# Side-chain chemistry of a minibinder against a HEAT repeat protein

A surface rich in carboxylates is difficult to bind, because covering its hydrophobic groups also draws water away from charges that then need new partners. The helical site considered here, on a HEAT repeat domain-containing protein from Eubacteriales, posed this problem: a small nonpolar patch lay among mostly acidic side chains. All structures and effects on binding were predicted by computation, and none was measured.

Target sequence: MLFSKKTPEEKMEKLVHRKAWGELSEYMFKDKEHKIALAQALGTSETEEAIDLLMELVESKDQDILEAACESLKKVGDDHNTTELLRILQTIPEENEPLRKKISETIQVLHKRG

Starting minibinder sequence: MSERERERRERREMSRELRAFLERFIEAAKNPKAKREAEELLDDFEDNSRRFSAREYRRLFYKLYRVIEEKEPGLEDLKELLLKMYHRFFKRR

Backbone model:
Amino acid sequence: MLFSKKTPEEKMEKLVHRKAWGELSEYMFKDKEHKIALAQALGTSETEEAIDLLMELVESKDQDILEAACESLKKVGDDHNTTELLRILQTIPEENEPLRKKISETIQVLHKRG
Amino acid sequence: MSERERERRERREMSRELRAFLERFIEAAKNPKAKREAEELLDDFEDNSRRFSAREYRRLFYKLYRVIEEKEPGLEDLKELLLKMYHRFFKRR
Repeated sequence: MLFSKKTPEEKMEKLVHRKAWGELSEYMFKDKEHKIALAQALGTSETEEAIDLLMELVESKDQDILEAACESLKKVGDDHNTTELLRILQTIPEENEPLRKKISETIQVLHKRG
Repeated sequence: MSERERERRERREMSRELRAFLERFIEAAKNPKAKREAEELLDDFEDNSRRFSAREYRRLFYKLYRVIEEKEPGLEDLKELLLKMYHRFFKRR
């Protein structure tokens, strides 16, 4: 029974609500699937610590991790976070349109909240 | 010793160890992009680390780990050292 043992996603969400940033940061050192789940769990917290982790996940070279992190930033970020996203955008090569487009869309969403 | 004084001492230890780590990584790295990125991190660290909060130190650890994993995967000993440093400074707090 899946509910008799916590999935990584459920464990991460509980850690986010408990603000266990040290334990959550362990997932930054794990594989892609864990980083995607971490990005999703961080979307339940409007804290500076969660947003910092989301920004580091956006800086990954992986499209799936970046997309998950950007979707979470759309939920919990605001206009104050657009400066860091602009900096990250400048580090992405111009030929990588999908990554650049996702960051740009996220910036536009956060600007509308400001 | 007050809580504030203990925190300052721990941050000075972390600062010294991170500087030494960055210098060691820059020397060991073969990938020019990895070397340049680490040099930029060291420059920023030298200029700004006195103002680093715990969040900014954690971000430095994440950035370094990512650089090694993506561009210098053969430097397993340094990757493991970085993780051990992270656990020493953050997980037991």

The 93-residue binder met the site with its third and fourth helices. In each round, one or more substitutions were made in the baseline, the best design up to that point, and the variant was compared with it.

## Helix 4 beside target E26 and F29

Round 1 introduced Y86D in helix 4, replacing a tyrosine that rested against target F29. Predicted affinity decreased. The variant could not be placed reliably on the target, so its contacts were unknown, but it had plausibly lost ring packing while bringing a negative charge near target E26.

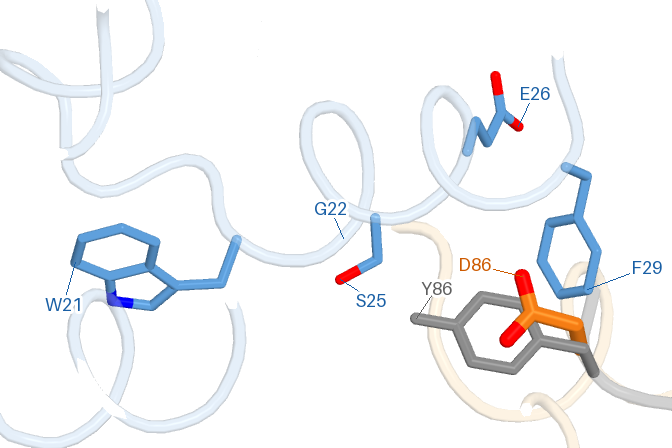
Y86D, with the old side chain in gray, the new one in orange, and target residues including S25, E26 and F29 in blue. Here and below, any dashes link polar atoms that lie close in one sampled model; the text counts only contacts that most of the models share.

In round 2, Y86E exchanged the same tyrosine next to target F29 for a longer acid. Again predicted affinity fell, and no dependable binding geometry emerged. An extra methylene apparently did not make a carboxylate suitable here.

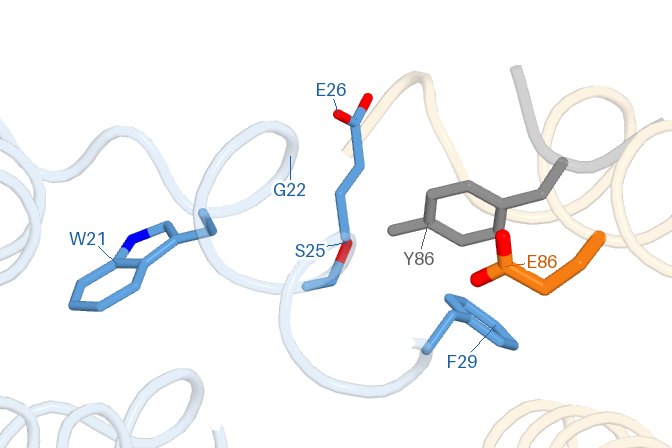
Y86E beside target S25, E26 and F29.

Round 3 tested Y86H, putting an imidazole in place of the phenol that lay on target F29. This increased predicted affinity, and the variant became the baseline. Binder H86 kept the F29 contact while also packing against and hydrogen bonding to target S25 and E26. Taken together, the three variants suggested that the position suited a ring able to form hydrogen bonds without carrying a negative charge.

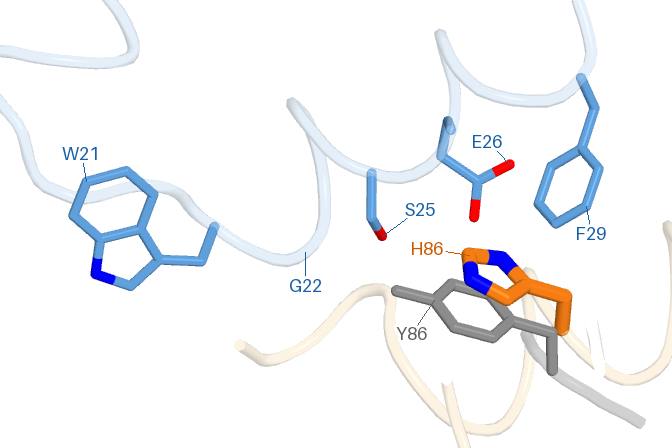
Y86H beside target S25, E26 and F29.

## Helix 3, the nonpolar patch and its charged neighbors

Round 4 combined Y65W in helix 3 with L83M in helix 4. Both original residues leaned on target F29, and the tyrosine also hydrogen bonded to its backbone. Predicted affinity rose, and both substitutions were carried forward. The new side chains still contacted F29, the backbone hydrogen bond was gone, and binder E69 regained a salt bridge to target K35 seen in the starting design. Better nonpolar fit or that ion pair may have helped, but neither substitution could be credited alone.

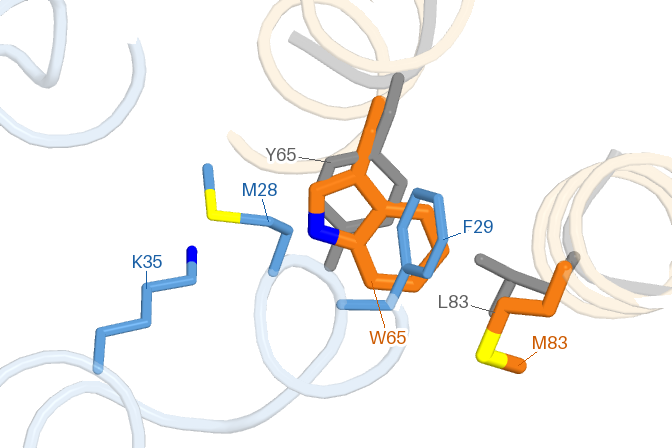
Y65W and L83M with target M28, F29 and K35.

Round 5 placed R59T and E69T in helix 3. Binder R59 had formed salt bridges with target E56 and E59, close to the like charge of target R87, while binder E69 had paired with target K35. The result was a decrease in predicted affinity. Binder T59 only grazed target E56 and T69 had no stable partner, although binder Y62 gained contact with target L53. Lost ion pairs were the likely cause, with the share of each unresolved.

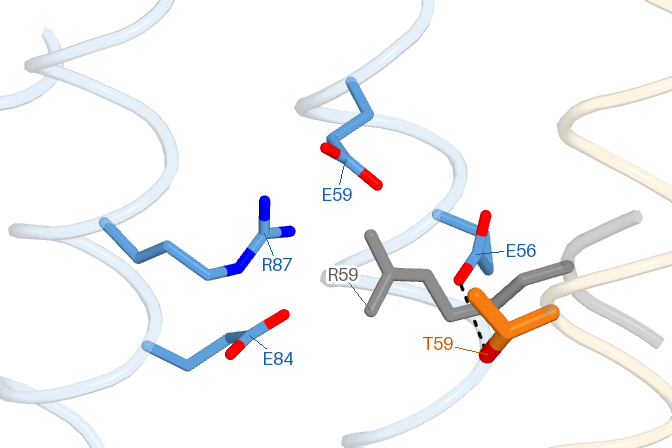
R59T with target E56, E59, E84 and R87.

In round 6, W65N replaced the indole lying against target F29 with a small amide. Predicted affinity increased greatly, giving a new baseline. Binder N65 still touched F29 and now hydrogen bonded to the backbone of target M28. Elsewhere, binder Y62 reached target L53, and binder K79 both packed against F29 and hydrogen bonded to its backbone. A short polar side chain probably satisfied the target backbone while leaving neighboring residues room to settle onto the patch.

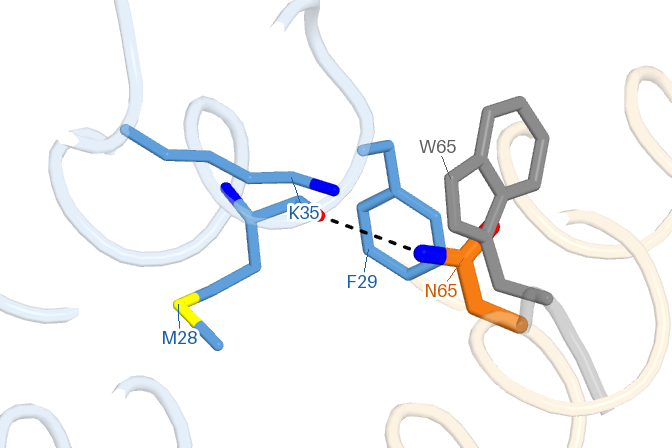
W65N with target M28, F29 and K35.

## The face opposite target G22 to F29

Round 7 made F90L in helix 4, where the phenylalanine only brushed target G22. Predicted affinity was essentially unchanged, and the baseline kept F90. The leucine was equally marginal. Binder R55, R58 and F61 gained contacts with target E48, W21 and F29, respectively, while binder R59 lost its salt bridges to target E56 and E84 and binder Y62 left F29. These shifts may have offset one another.

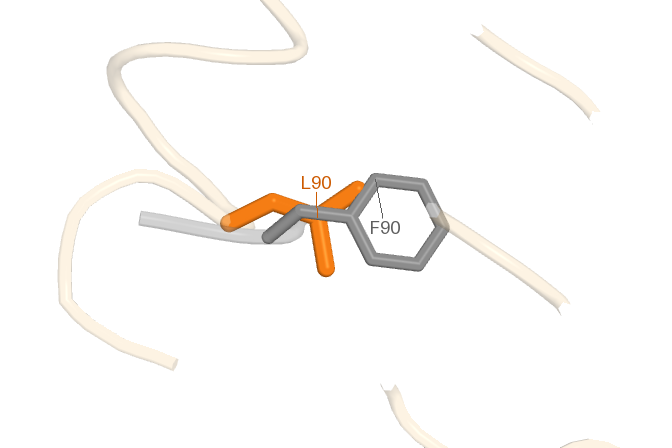
F90L, with no target residue near enough to be drawn.

Round 8 brought together E70N, K79Y and M83F. Binder E70 had been at the fringe of target S60, K79 had engaged target F29 through packing and a backbone hydrogen bond, and M83 had also lain against F29. A large decrease in predicted affinity followed. Neither N70 nor Y79 held a steady contact, whereas F83 met target E26 and F29. Binder Y62 lost its packing against F29, as did binder H87 against E26. Aromatic crowding or the loss of the lysine's contacts could have been responsible, though the effects were not separable.

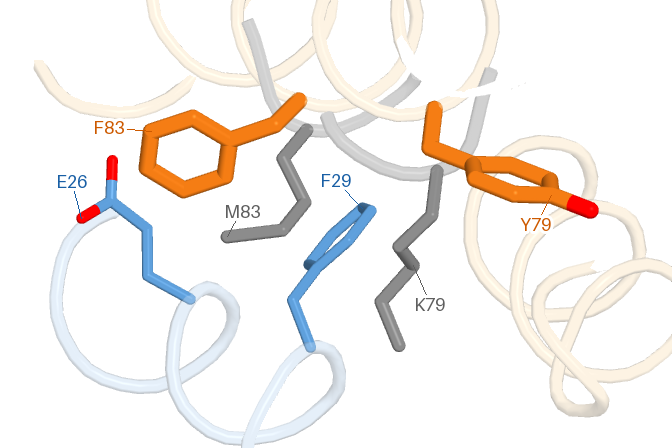
M83F and K79Y with target E26 and F29.

## Charged positions on helix 3 and the C-terminal loop

In round 9, R59E reversed the charge of an arginine that, in this baseline, bridged to target E56 and E84 near target R87. Predicted affinity dropped sharply. The new glutamate sat close to the like charge of E56, and packing was lost between binder R55 and target D52 and between binder K79 and target F29. Attraction had probably become repulsion. A preference for positive charge here would also fit the earlier threonine variant.

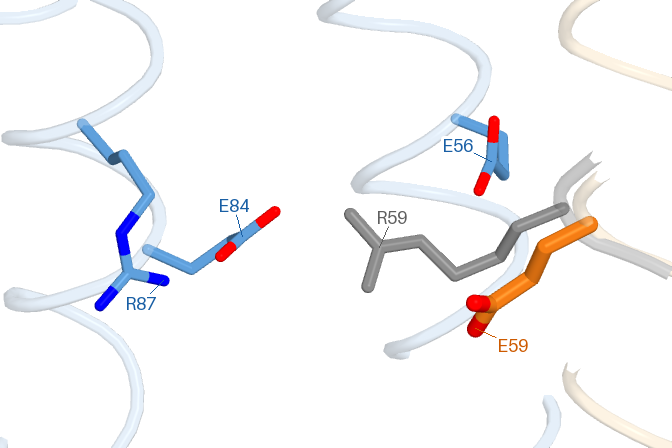
R59E with target E56, E84 and R87.

Round 10 comprised Y57F, N65Q and K91H. Binder Y57 had no persistent target contact, N65 touched target F29 and bonded to the M28 backbone, and K91, in the C-terminal loop, rested on target E23. Together the substitutions lowered predicted affinity. F57 remained out of contact, and H91 only skimmed target G22, E23 and E26. Q65 kept the F29 contact but not the hydrogen bond, and binder K79 lost its hold on F29. The longer amide may have spoiled the local geometry, although this round did not isolate it.

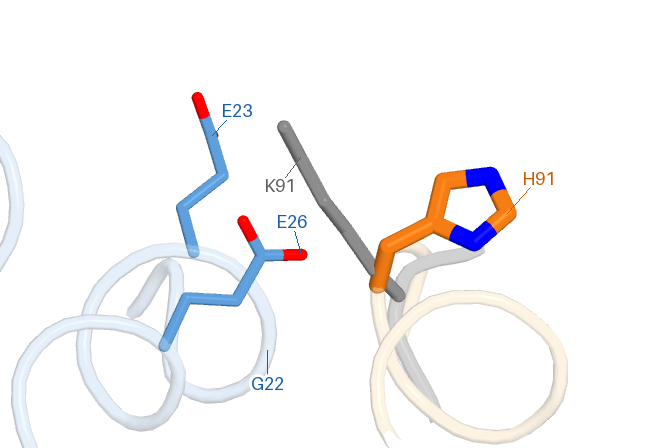
K91H, one of three substitutions in this variant, with target G22, E23 and E26.

Round 11 applied E69K to the helix 3 glutamate paired with target K35. Predicted affinity declined. The new lysine faced the positive charge of K35. Farther along the helix, binder R59 lost its salt bridges to target E56 and E84 and moved against D52, binder R55 shifted its packing from target D52 to E48, and binder R58 met target W21. As round 5 had hinted, this end of the helix seemed to need an acid, despite the site's overall negative character.

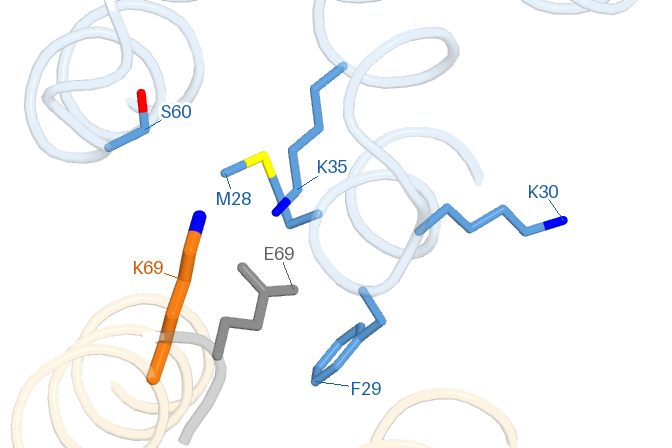
E69K with target K35 and nearby M28, F29, K30 and S60.

Round 12 examined K91H alone, replacing the loop lysine that lay against target E23. This time predicted affinity increased, and the substitution joined the baseline. Binder H91 preserved the E23 contact and added a hydrogen bond to target E26, the probable source of the gain. The decrease in round 10 therefore appeared to depend on the accompanying substitutions, more plausibly N65Q at the interface than Y57F.

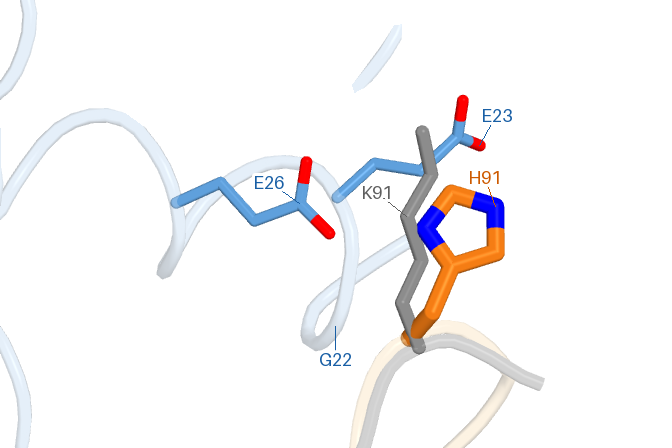
K91H with target G22, E23 and E26.

## The center of the interface and its rim

In round 13, Y62A truncated a helix 3 tyrosine that spanned target S25, M28, F29, L53 and E56. The loss in predicted affinity was large. Alanine reached only E56, binder R59 lost its salt bridge to that residue, and binder H91 came away from target E23. New backbone hydrogen bonds from binder R93 to target W21 and G22 did not compensate. A methyl group was probably too small to cover the nonpolar center of the site.

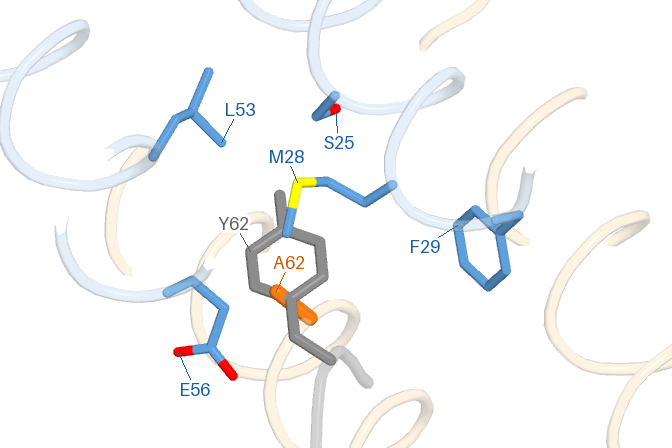
Y62A with target S25, M28, F29, L53 and E56.

Round 14 returned to the phenylalanine at the edge of target G22 with F90I. There was no appreciable change in predicted affinity, and the substitution was not retained. The isoleucine packed against target G22 and E26, but binder H91 lost its packing with target E23. Like round 7, this suggested a peripheral position tolerant of different hydrophobic shapes.

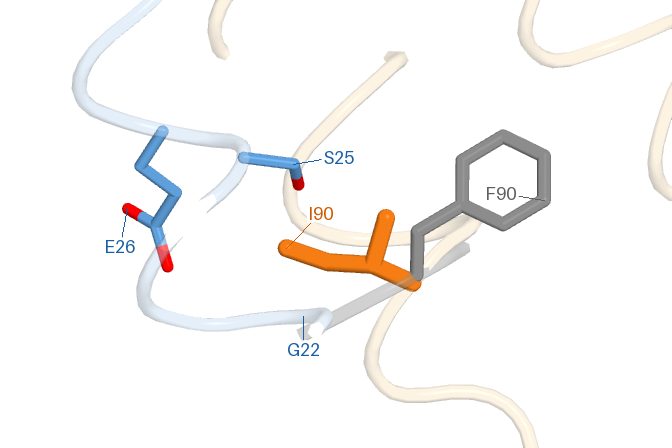
F90I with target G22, S25 and E26.

Round 15 combined E39Q, Y62I and M83A. Binder E39, in helix 2, had no regular contact with the target, Y62 covered the central patch from target S25, M28 and F29 across to L53 and E56, and M83 adjoined F29. Predicted affinity increased, and all three substitutions entered the baseline. Q39 stayed out of contact, I62 packed against target M28 and E56, and A83 still touched F29. Binder R55 gained packing with target E48 and E49 and a salt bridge to E48, while binder K79 and H91 lost packing with target F29 and E23, respectively. Unlike alanine, isoleucine may have kept enough bulk at position 62, with the smaller side chains permitting a shift that favored R55. No single substitution could be assigned the gain.

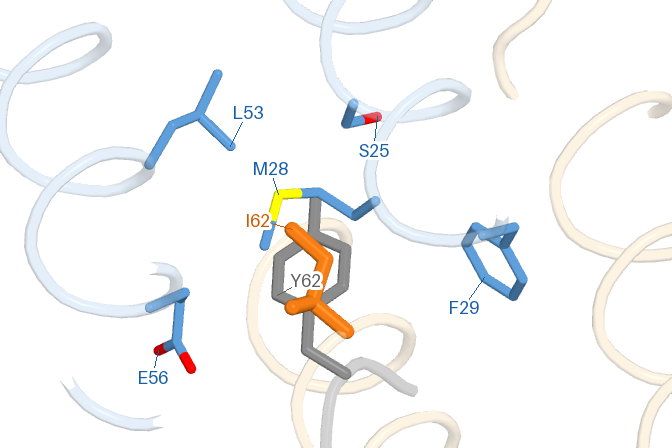
Y62I with target S25, M28, F29, L53 and E56.

Round 16 introduced E69L and E70L in helix 3, where the first glutamate paired with target K35 and the second lightly touched target E59 and S60. Predicted affinity decreased steeply. Neither leucine found a lasting contact, although binder R58 gained one with target S25. Loss of the K35 salt bridge was a likely contributor, consistent with the other variants at position 69, but the contacts did not fully explain the size of the decrease.

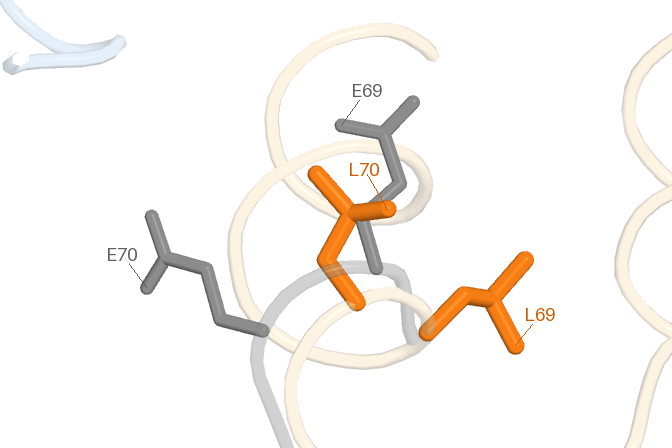
E69L and E70L, with the old binder superimposed on the new pose and no target residue near enough to be drawn.

## The interface as a whole

The best design was that of round 15, whose predicted affinity was far higher than that of the starting binder and whose interface was modelled with confidence. It differed from the start by E39Q, Y62I, Y65N, L83A, Y86H and K91H.

Final minibinder sequence: MSERERERRERREMSRELRAFLERFIEAAKNPKAKREAQELLDDFEDNSRRFSAREYRRLFIKLNRVIEEKEPGLEDLKELLAKMHHRFFHRR

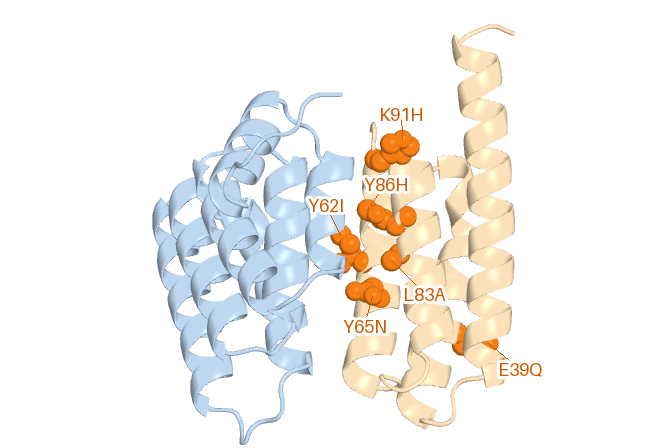
The final complex, with the target in pale blue, the binder in pale orange, and side chains that differ from the start as orange spheres.

Along helix 3, the predictions favored charges matched to their local partners. Binder R55, R59, K63 and R66 faced the acidic surface formed by target E48, D52, E56, E59 and E84, while binder E69 paired with target K35. Every variant that removed or reversed the charge at binder position 59 or 69 had lower predicted affinity.

Around target M28 and F29, the predictions favored a substantial hydrophobic side chain, isoleucine or tyrosine, at binder position 62 and a compact asparagine at position 65, although the asparagine's backbone hydrogen bond was not evident in the final model. Alanine sufficed at binder position 83 in the final combination. Near target S25 and E26, histidine was preferred at binder positions 86 and 91, alongside the original H87, while position 90 accepted phenylalanine, leucine or isoleucine about equally. The models argued against an acid at binder position 86 and alanine at 62 and, less certainly because they were tested only with other substitutions, against glutamine at 65 and aromatic rings at 79 and 83.